Student: The target is the cyanophage baseplate Pam3 plug gp18 domain-containing protein from Pseudomonadota.

Target sequence: MHLIPVDSAPYQEMTIAFKAHALRLTLRYNSLADYWALDVFDLKRERYTAQGQPLIVGTPILWRRPIDYCFILTDENGIGLDPVGGEDLGQRCLLYIADKAQITALV

Starting nanobody, numbered sequentially: EVQLVESGGGVVQPGRSLRLSCAASGFTLSIGSASWVRQAPGKGLEWIGDIYSDGSTDYNPSLKSLVTISRDDSTNTLYLQMNSLRAEDTAIYYCAKLLLLRGRFTVLWGKGTLVTVSS

Computed backbone of the complex, before any changes:
């Protein structure tokens, strides 16, 4: 899995390479609703894989899409609290991209 | 209990090589991918590379010529070989793994091992 270098800026855009994918990620903080949204644009297919996807802790983001990757958002305090404003994103909450087939399942 | 423990850090002169180890316990390291990550003083986390279950590797392009990741399945240990070390390679080096434990996704980090490149 790759750690995605996000920070607390309320609008961020970056290009990442993961496996055979080239992705443009856009992160927006909605200060009225107090949540972060993710857009994923597939540069090779020239289309969005997702738009306005809420960033939530613990549940794999885009897990049910017909793609071989997902995003994982962690709460480093261990409570499972989604990121809001301030310094949450990139500090308390870390964002990863992972291969769905490369996760180690334990019972 | 699941655990990752890094070792092999220390003070090393510029231009030298160093191999770091990451011992895994409580799970089989070769099931799924594992990562090396570093953090230089006052800087953010920097991804170094991954090794996949089949032993193939993927590296940060800026580090690809300087590092090699390997895994010894018989000892359940991950390795990071670093060559031609420079002062800018001074950092805490971590291994990390994504686990699904009882339906919860967890990124397991080691405690890190400090590498100081100094003359």
């Amino acid at each position: 899995m790759h750690l995605i270098p996000v920070d607390s800026a309320p609008y961020q855009e970056m290009t990442i390479a993961f496996k055979a994918h080239a992705l443009r990620l856009t992160l927006r903080y909605n200060s009225l609703a107090d949540y972060w949204a993710l857009d994923v644009f597939d540069l090779k297919r020239e289309r969005y894989t997702a738009q306005g996807q809420p960033l939530i802790v613990g549940t794999p983001i885009l897990w049910r899409r017909p793609i071989d990757y997902c995003f994982i958002l962690t709460d480093e305090n261990g409570i499972g609290l989604d990121p809001v404003g301030g310094e949450d994103l990139g500090q308390r909450c870390l964002l990863y991209i992972a291969d769905k087939a490369q996760i180690t399942a334990l019972v | 209990e699941v655990q990752l423990v890094e070792s092999g850090g220390g003070v090393v002169q510029p231009g030298r090589s160093l191999r770091l180890s990451c011992a895994a316990s409580g799970f089989t390291l070769s099931i799924g991918s594992a990562s090396w990550v570093r953090q230089a003083p006052g800087k953010g986390l920097e991804w170094i590379g991954d090794i996949y279950s089949d032993g193939s590797t993927d590296y940060n392009p800026s580090l690809k010529s300087l590092v090699t990741i390997s895994r010894d399945d018989s000892t359940n240990t991950l390795y990071l070989q670093m060559n031609s070390l420079r002062a800018e390679d001074t950092a805490i080096y971590y291994c990390a793994k994504l686990l699904l434990l009882r339906g919860r996704f967890t990124v397991l980090w080691g405690k890190g091992t400090l590498v100081t490149v100094s003359s």

Tutor: All structures and effects on binding here are a model's predictions, with no assay behind them.

Student: What does L99R do in the binder's CDR3?

Tutor: It is predicted to impair binding. Leucine rests against target T104, whereas arginine only grazes target L106. The pose shifts, and binder I31 and S33 lose backbone hydrogen bonds to the target's C-terminal stretch, though some new contacts form.

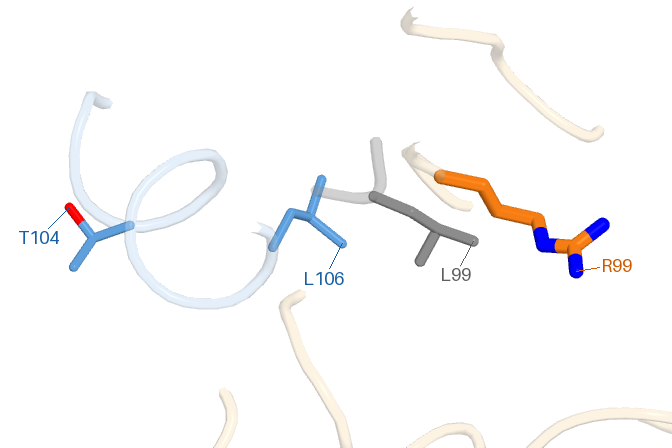
L99R beside target T104 and L106, with the old side chain gray, the new one orange and target residues blue. Throughout, dashed lines are the polar contacts of just the one model drawn; the text counts only contacts that most of the models share.

Student: What about G32Y/S33E in CDR1?

Tutor: That design comes out far behind, with no reliable pose. In the parent sequence, S33 pairs its backbone with target Q102, and G32 lies close by. Larger side chains may crowd this spot, but neither edit can be singled out.

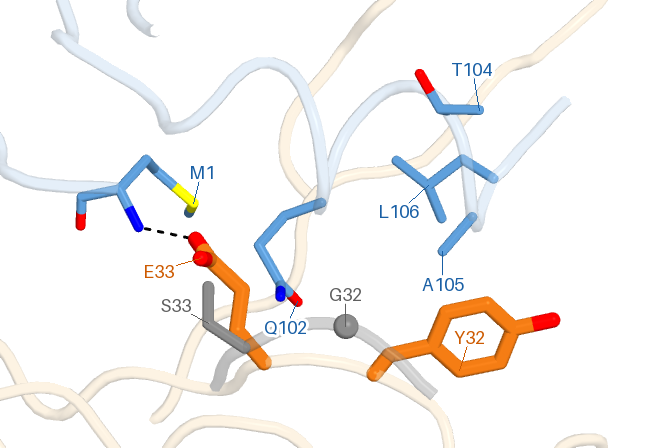
G32Y/S33E with target M1, Q102, T104, A105 and L106.

Student: And L101E in CDR3?

Tutor: Predicted binding is essentially unchanged, so the parent sequence stays. Glutamate lies against target L106 as leucine does, which suggests this contact needs no fully hydrophobic side chain.

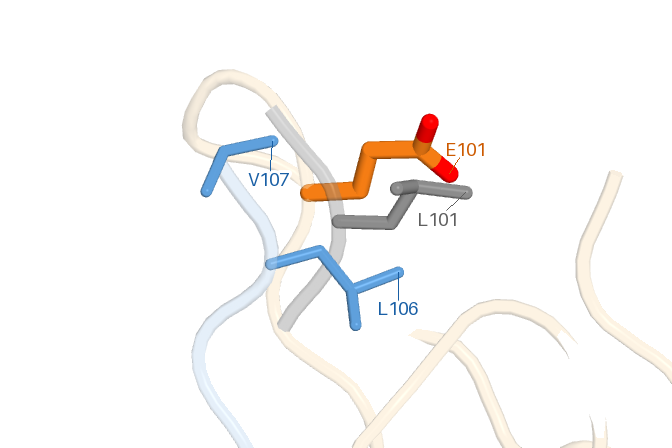
L101E beside target L106 and V107.

Student: How does L98G/F105S fare in the same loop?

Tutor: It is predicted to improve binding and becomes the parent sequence. Both old side chains press on target I72 and I103. G98 retains only the backbone pairing with target T104, while S105 still meets target P60 and I72 and adds a backbone hydrogen bond with G58. Binder L100 now reaches target P60 and W63. Shedding bulk may let the loop settle closer, though the two edits' shares are unknown.

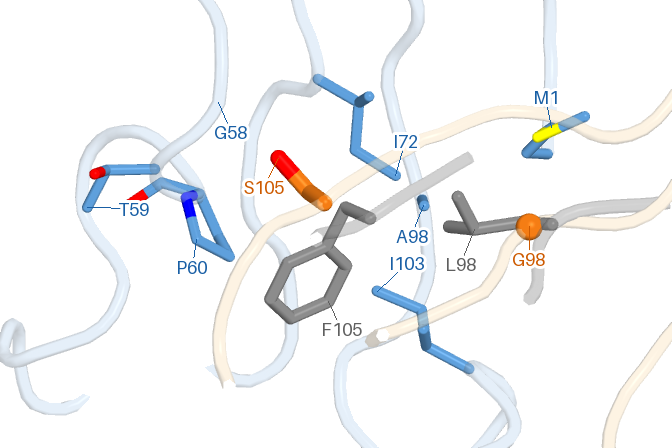
L98G/F105S among target residues including G58, P60, I72 and I103.

Student: What follows from S105E?

Tutor: It is predicted to destabilize the complex severely, leaving no trustworthy pose. Serine sits against target P60 and I72, a nonpolar patch that probably cannot accommodate a longer, charged side chain.

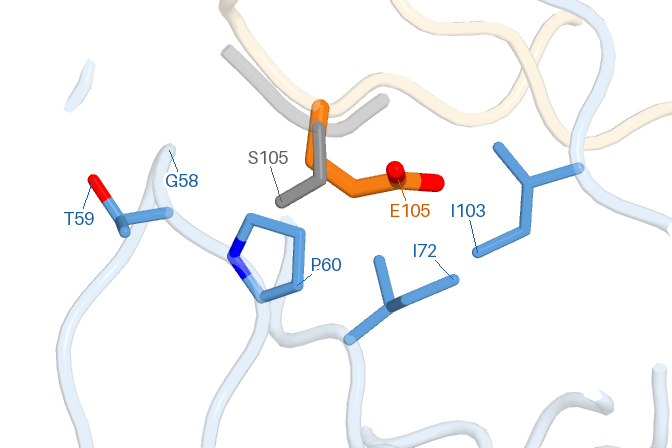
S105E with target G58, T59, P60, I72 and I103.

Student: And S53Q/L99R, spanning CDR2 and CDR3?

Tutor: This comes out behind in the prediction. Q53 keeps the backbone hydrogen bond to target Q102 but loses the one from serine's side chain. R99 gives up leucine's close fit against target T104 and L106, and binder K97 and G98 lose their hydrogen bonds with T104. Either edit could contribute.

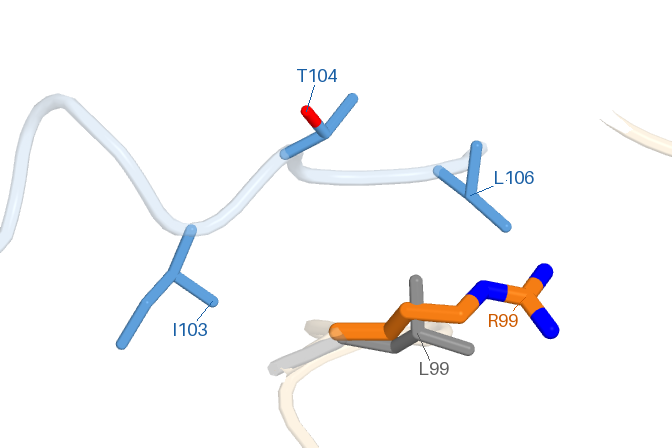
L99R beside target I103, T104 and L106.

Student: What does Y52D/G98R do?

Tutor: It is predicted to impair binding. CDR2 loses the tyrosine's contact with target Q102, and R98 leans on target V107 in place of the backbone pairing with T104. The binder adopts a different pose, perhaps because arginine cannot fit where glycine sits.

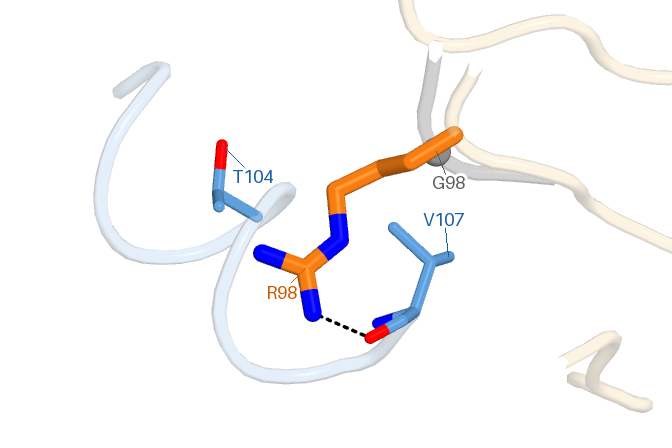
G98R with target T104 and V107, the old binder overlaid on the new pose.

Student: What about R104Q in CDR3?

Tutor: It falls far behind, and the binder cannot be placed with confidence. The arginine lies against target G58, a modest contact that does not by itself explain so large an effect.

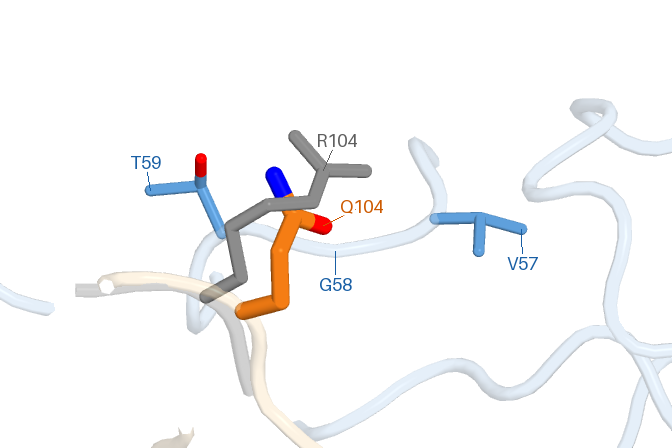
R104Q with target V57, G58 and T59.

Student: How does G98F/R102Q/S105F compare?

Tutor: It is predicted to impair binding greatly. Both phenylalanines find hydrophobic partners, including target I103. However, binder position 102 loses its backbone pairing with target L106 and its contact with V107, and binder S53 loses its hydrogen bonds to target Q102. The rings may displace the target's tail, although R102Q could also be responsible.

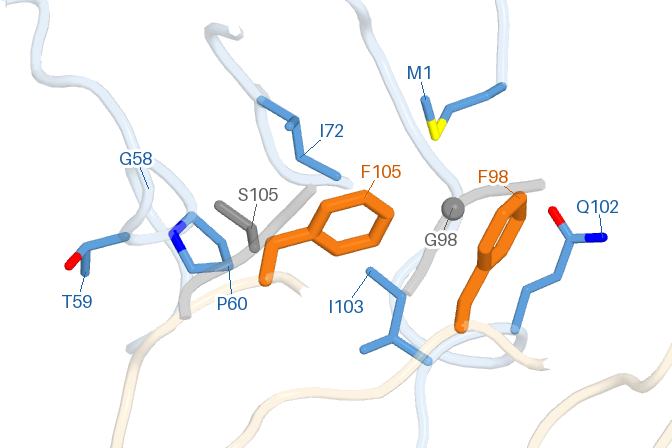
G98F/S105F among target residues including M1, P60, I72 and I103.

Student: And L29I/S35I/L99R?

Tutor: This comes out far ahead in the prediction and becomes the parent sequence. In CDR1, position 29 has no steady target contact either way, while I35 trades serine's hydrogen bond to the backbone of target M1 for packing against that residue. Binder L45 gains contact with target L94, and binder D58 a hydrogen bond to target H2. R99 merely brushes target I103, and hydrogen bonds to T104 disappear.

Since L99R alone is unfavorable in the starting sequence, a hydrophobic fit between isoleucine and methionine is a plausible source of the gain, but no design isolates it.

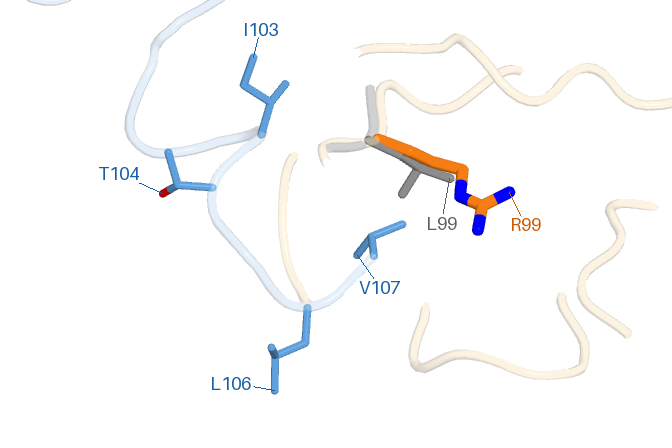
L99R beside target I103, T104, L106 and V107.

Student: What happens with F27I/L100K/R104A?

Tutor: The complex is predicted to be strongly destabilized, with no dependable pose. In the parent sequence, F27 only skims target V107, but L100 nestles against target P60, W63 and I103, and R104 hydrogen-bonds to target G58 and T59. Putting a charge into that hydrophobic patch and removing those bonds could both be costly.

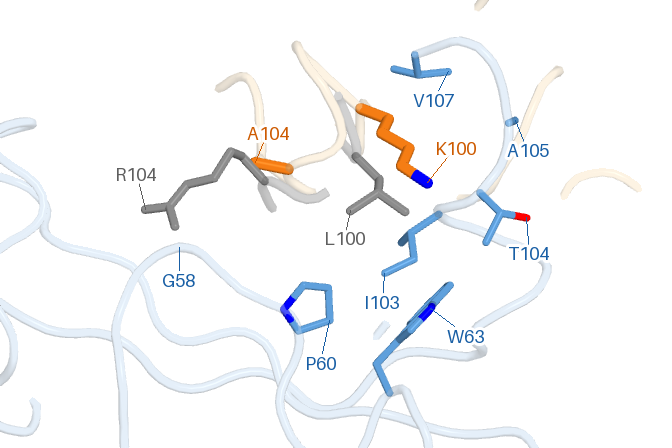
L100K/R104A overlaid on the earlier design's pose, with target residues including G58, P60, W63 and I103.

Student: What about T106S in CDR3?

Tutor: It is predicted to stabilize the complex and is carried forward. Threonine makes no steady contact, and serine, a methyl group smaller, only grazes target I72 and T74. The contacts do not explain the gain.

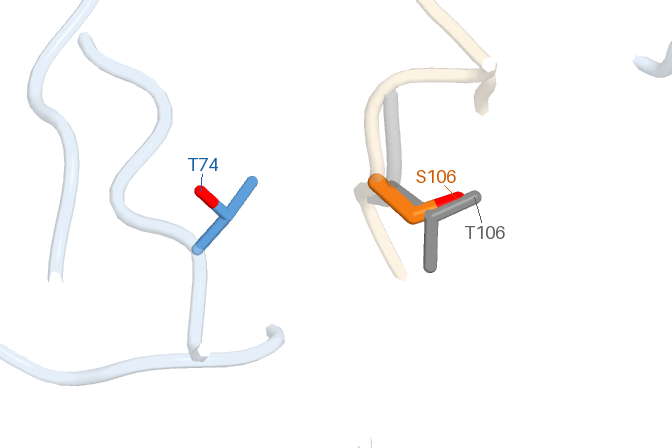
T106S beside target T74.

Student: And S105L/S106Q?

Tutor: That design comes out far behind. L105 keeps serine's contacts and adds target I103, while Q106 hardly reaches target T74. Contacts along the tail rearrange, with binder L100 gaining target L106 as binder V2 and F27 lose it. The added bulk may disturb how the tail sits.

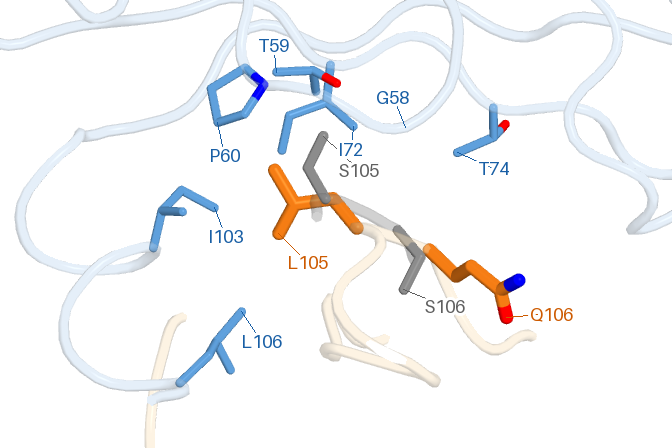
S105L/S106Q among target residues including P60, I72, T74 and I103.

Student: What does restoring two starting residues with G98L/R99L do?

Tutor: It is predicted to impair binding sharply. L98 contacts target M1, I72 and I103 and regains the backbone pairing with T104, and L99 adds contact with that threonine. Yet binder V2, F27 and I31 lose their packing against the tail. Local gains apparently need not make a better overall fit.

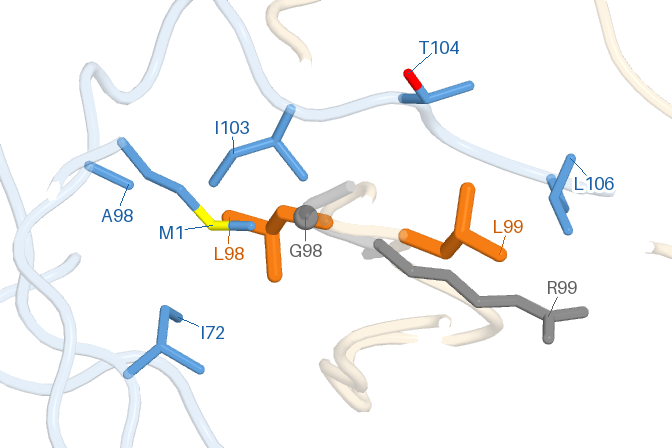
G98L/R99L among target residues including M1, I72, I103, T104 and L106.

Student: How about D50M/G98Y?

Tutor: It lands far behind, without a credible pose. Methionine cannot reproduce the hydrogen bond from D50 in CDR2 to the backbone of target M1, and tyrosine probably crowds the space around G98, bordered by target M1 and I103. Their effects cannot be separated.

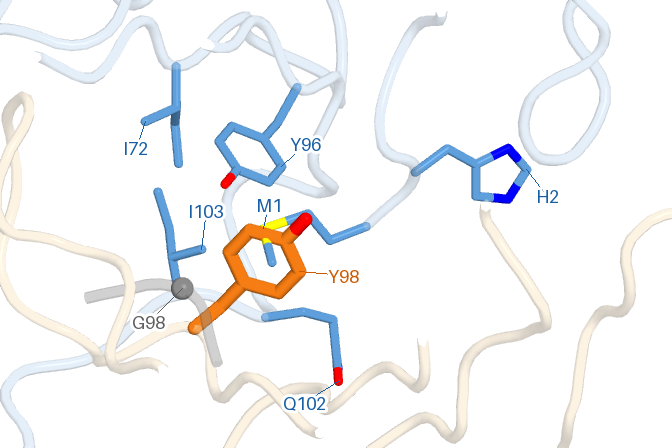
G98Y overlaid on the earlier design's pose, with target residues including M1, I72 and I103.

Student: And G32S?

Tutor: It is predicted to destabilize the complex. Serine presses against target Q102, which glycine only brushes. Even a small side chain may be too much here, or CDR1 may need glycine's backbone freedom. Both readings also fit G32Y/S33E.

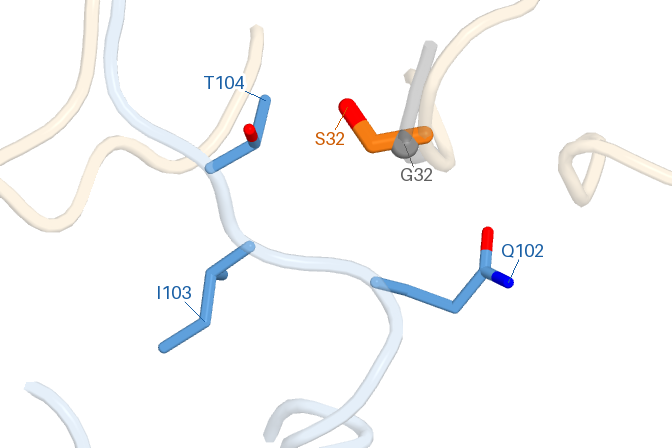
G32S beside target Q102, I103 and T104.

Student: What does G98M/L100W/L108W do?

Tutor: It is predicted to impair binding heavily, and no convincing pose emerges. All three CDR3 residues grow: G98 in its narrow space, L100 against target P60, W63 and I103, and L108 against target L106. The replacements are hydrophobic, so overpacking is a likely explanation.

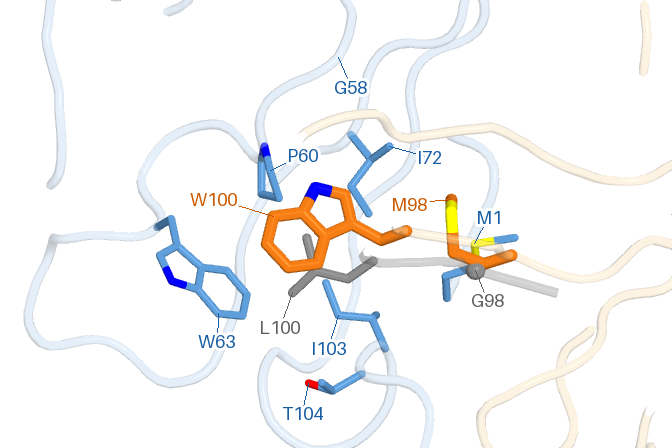
G98M/L100W with target residues including M1, P60, W63 and I103.

Student: Which design is best overall?

Tutor: The one carrying L29I/S35I/L98G/L99R/F105S/T106S. It comes out far ahead of the start, with a confidently predicted interface.

Final sequence: EVQLVESGGGVVQPGRSLRLSCAASGFTISIGSAIWVRQAPGKGLEWIGDIYSDGSTDYNPSLKSLVTISRDDSTNTLYLQMNSLRAEDTAIYYCAKGRLLRGRSSVLWGKGTLVTVSS

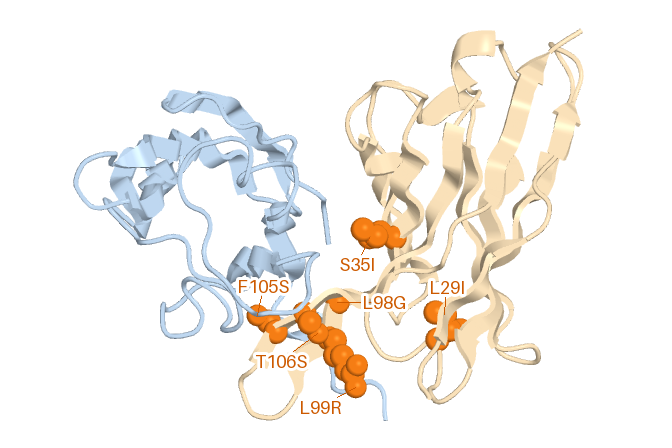
The whole final complex, with the target pale blue, the binder pale orange and side chains that differ from the start as orange spheres.

Student: So what does this target want from a binder?

Tutor: The predictions favor a CDR3 that mixes small residues with well-placed larger ones. Binder L100 fills the hydrophobic patch at target P60, W63 and I103 while pairing its backbone with the tail. Binder R104 and S105 hydrogen-bond to target G58, and glycine at 98 and serine at 106 keep the loop slim.

Around that loop, the favored design holds target Q102 with polar S33 and S53 and aromatic Y52, keeping glycine at 32. It meets target M1 with hydrophobic I35 and hydrogen-bonding D50, and target Y96 with binder V107 and W109.

The predictions disfavor glutamate at binder position 105, glutamine at 104, and designs that add bulk at 32, 98, 100 or 105, though much of that evidence comes from combined edits. Arginine at 99 appears acceptable only in some sequence contexts.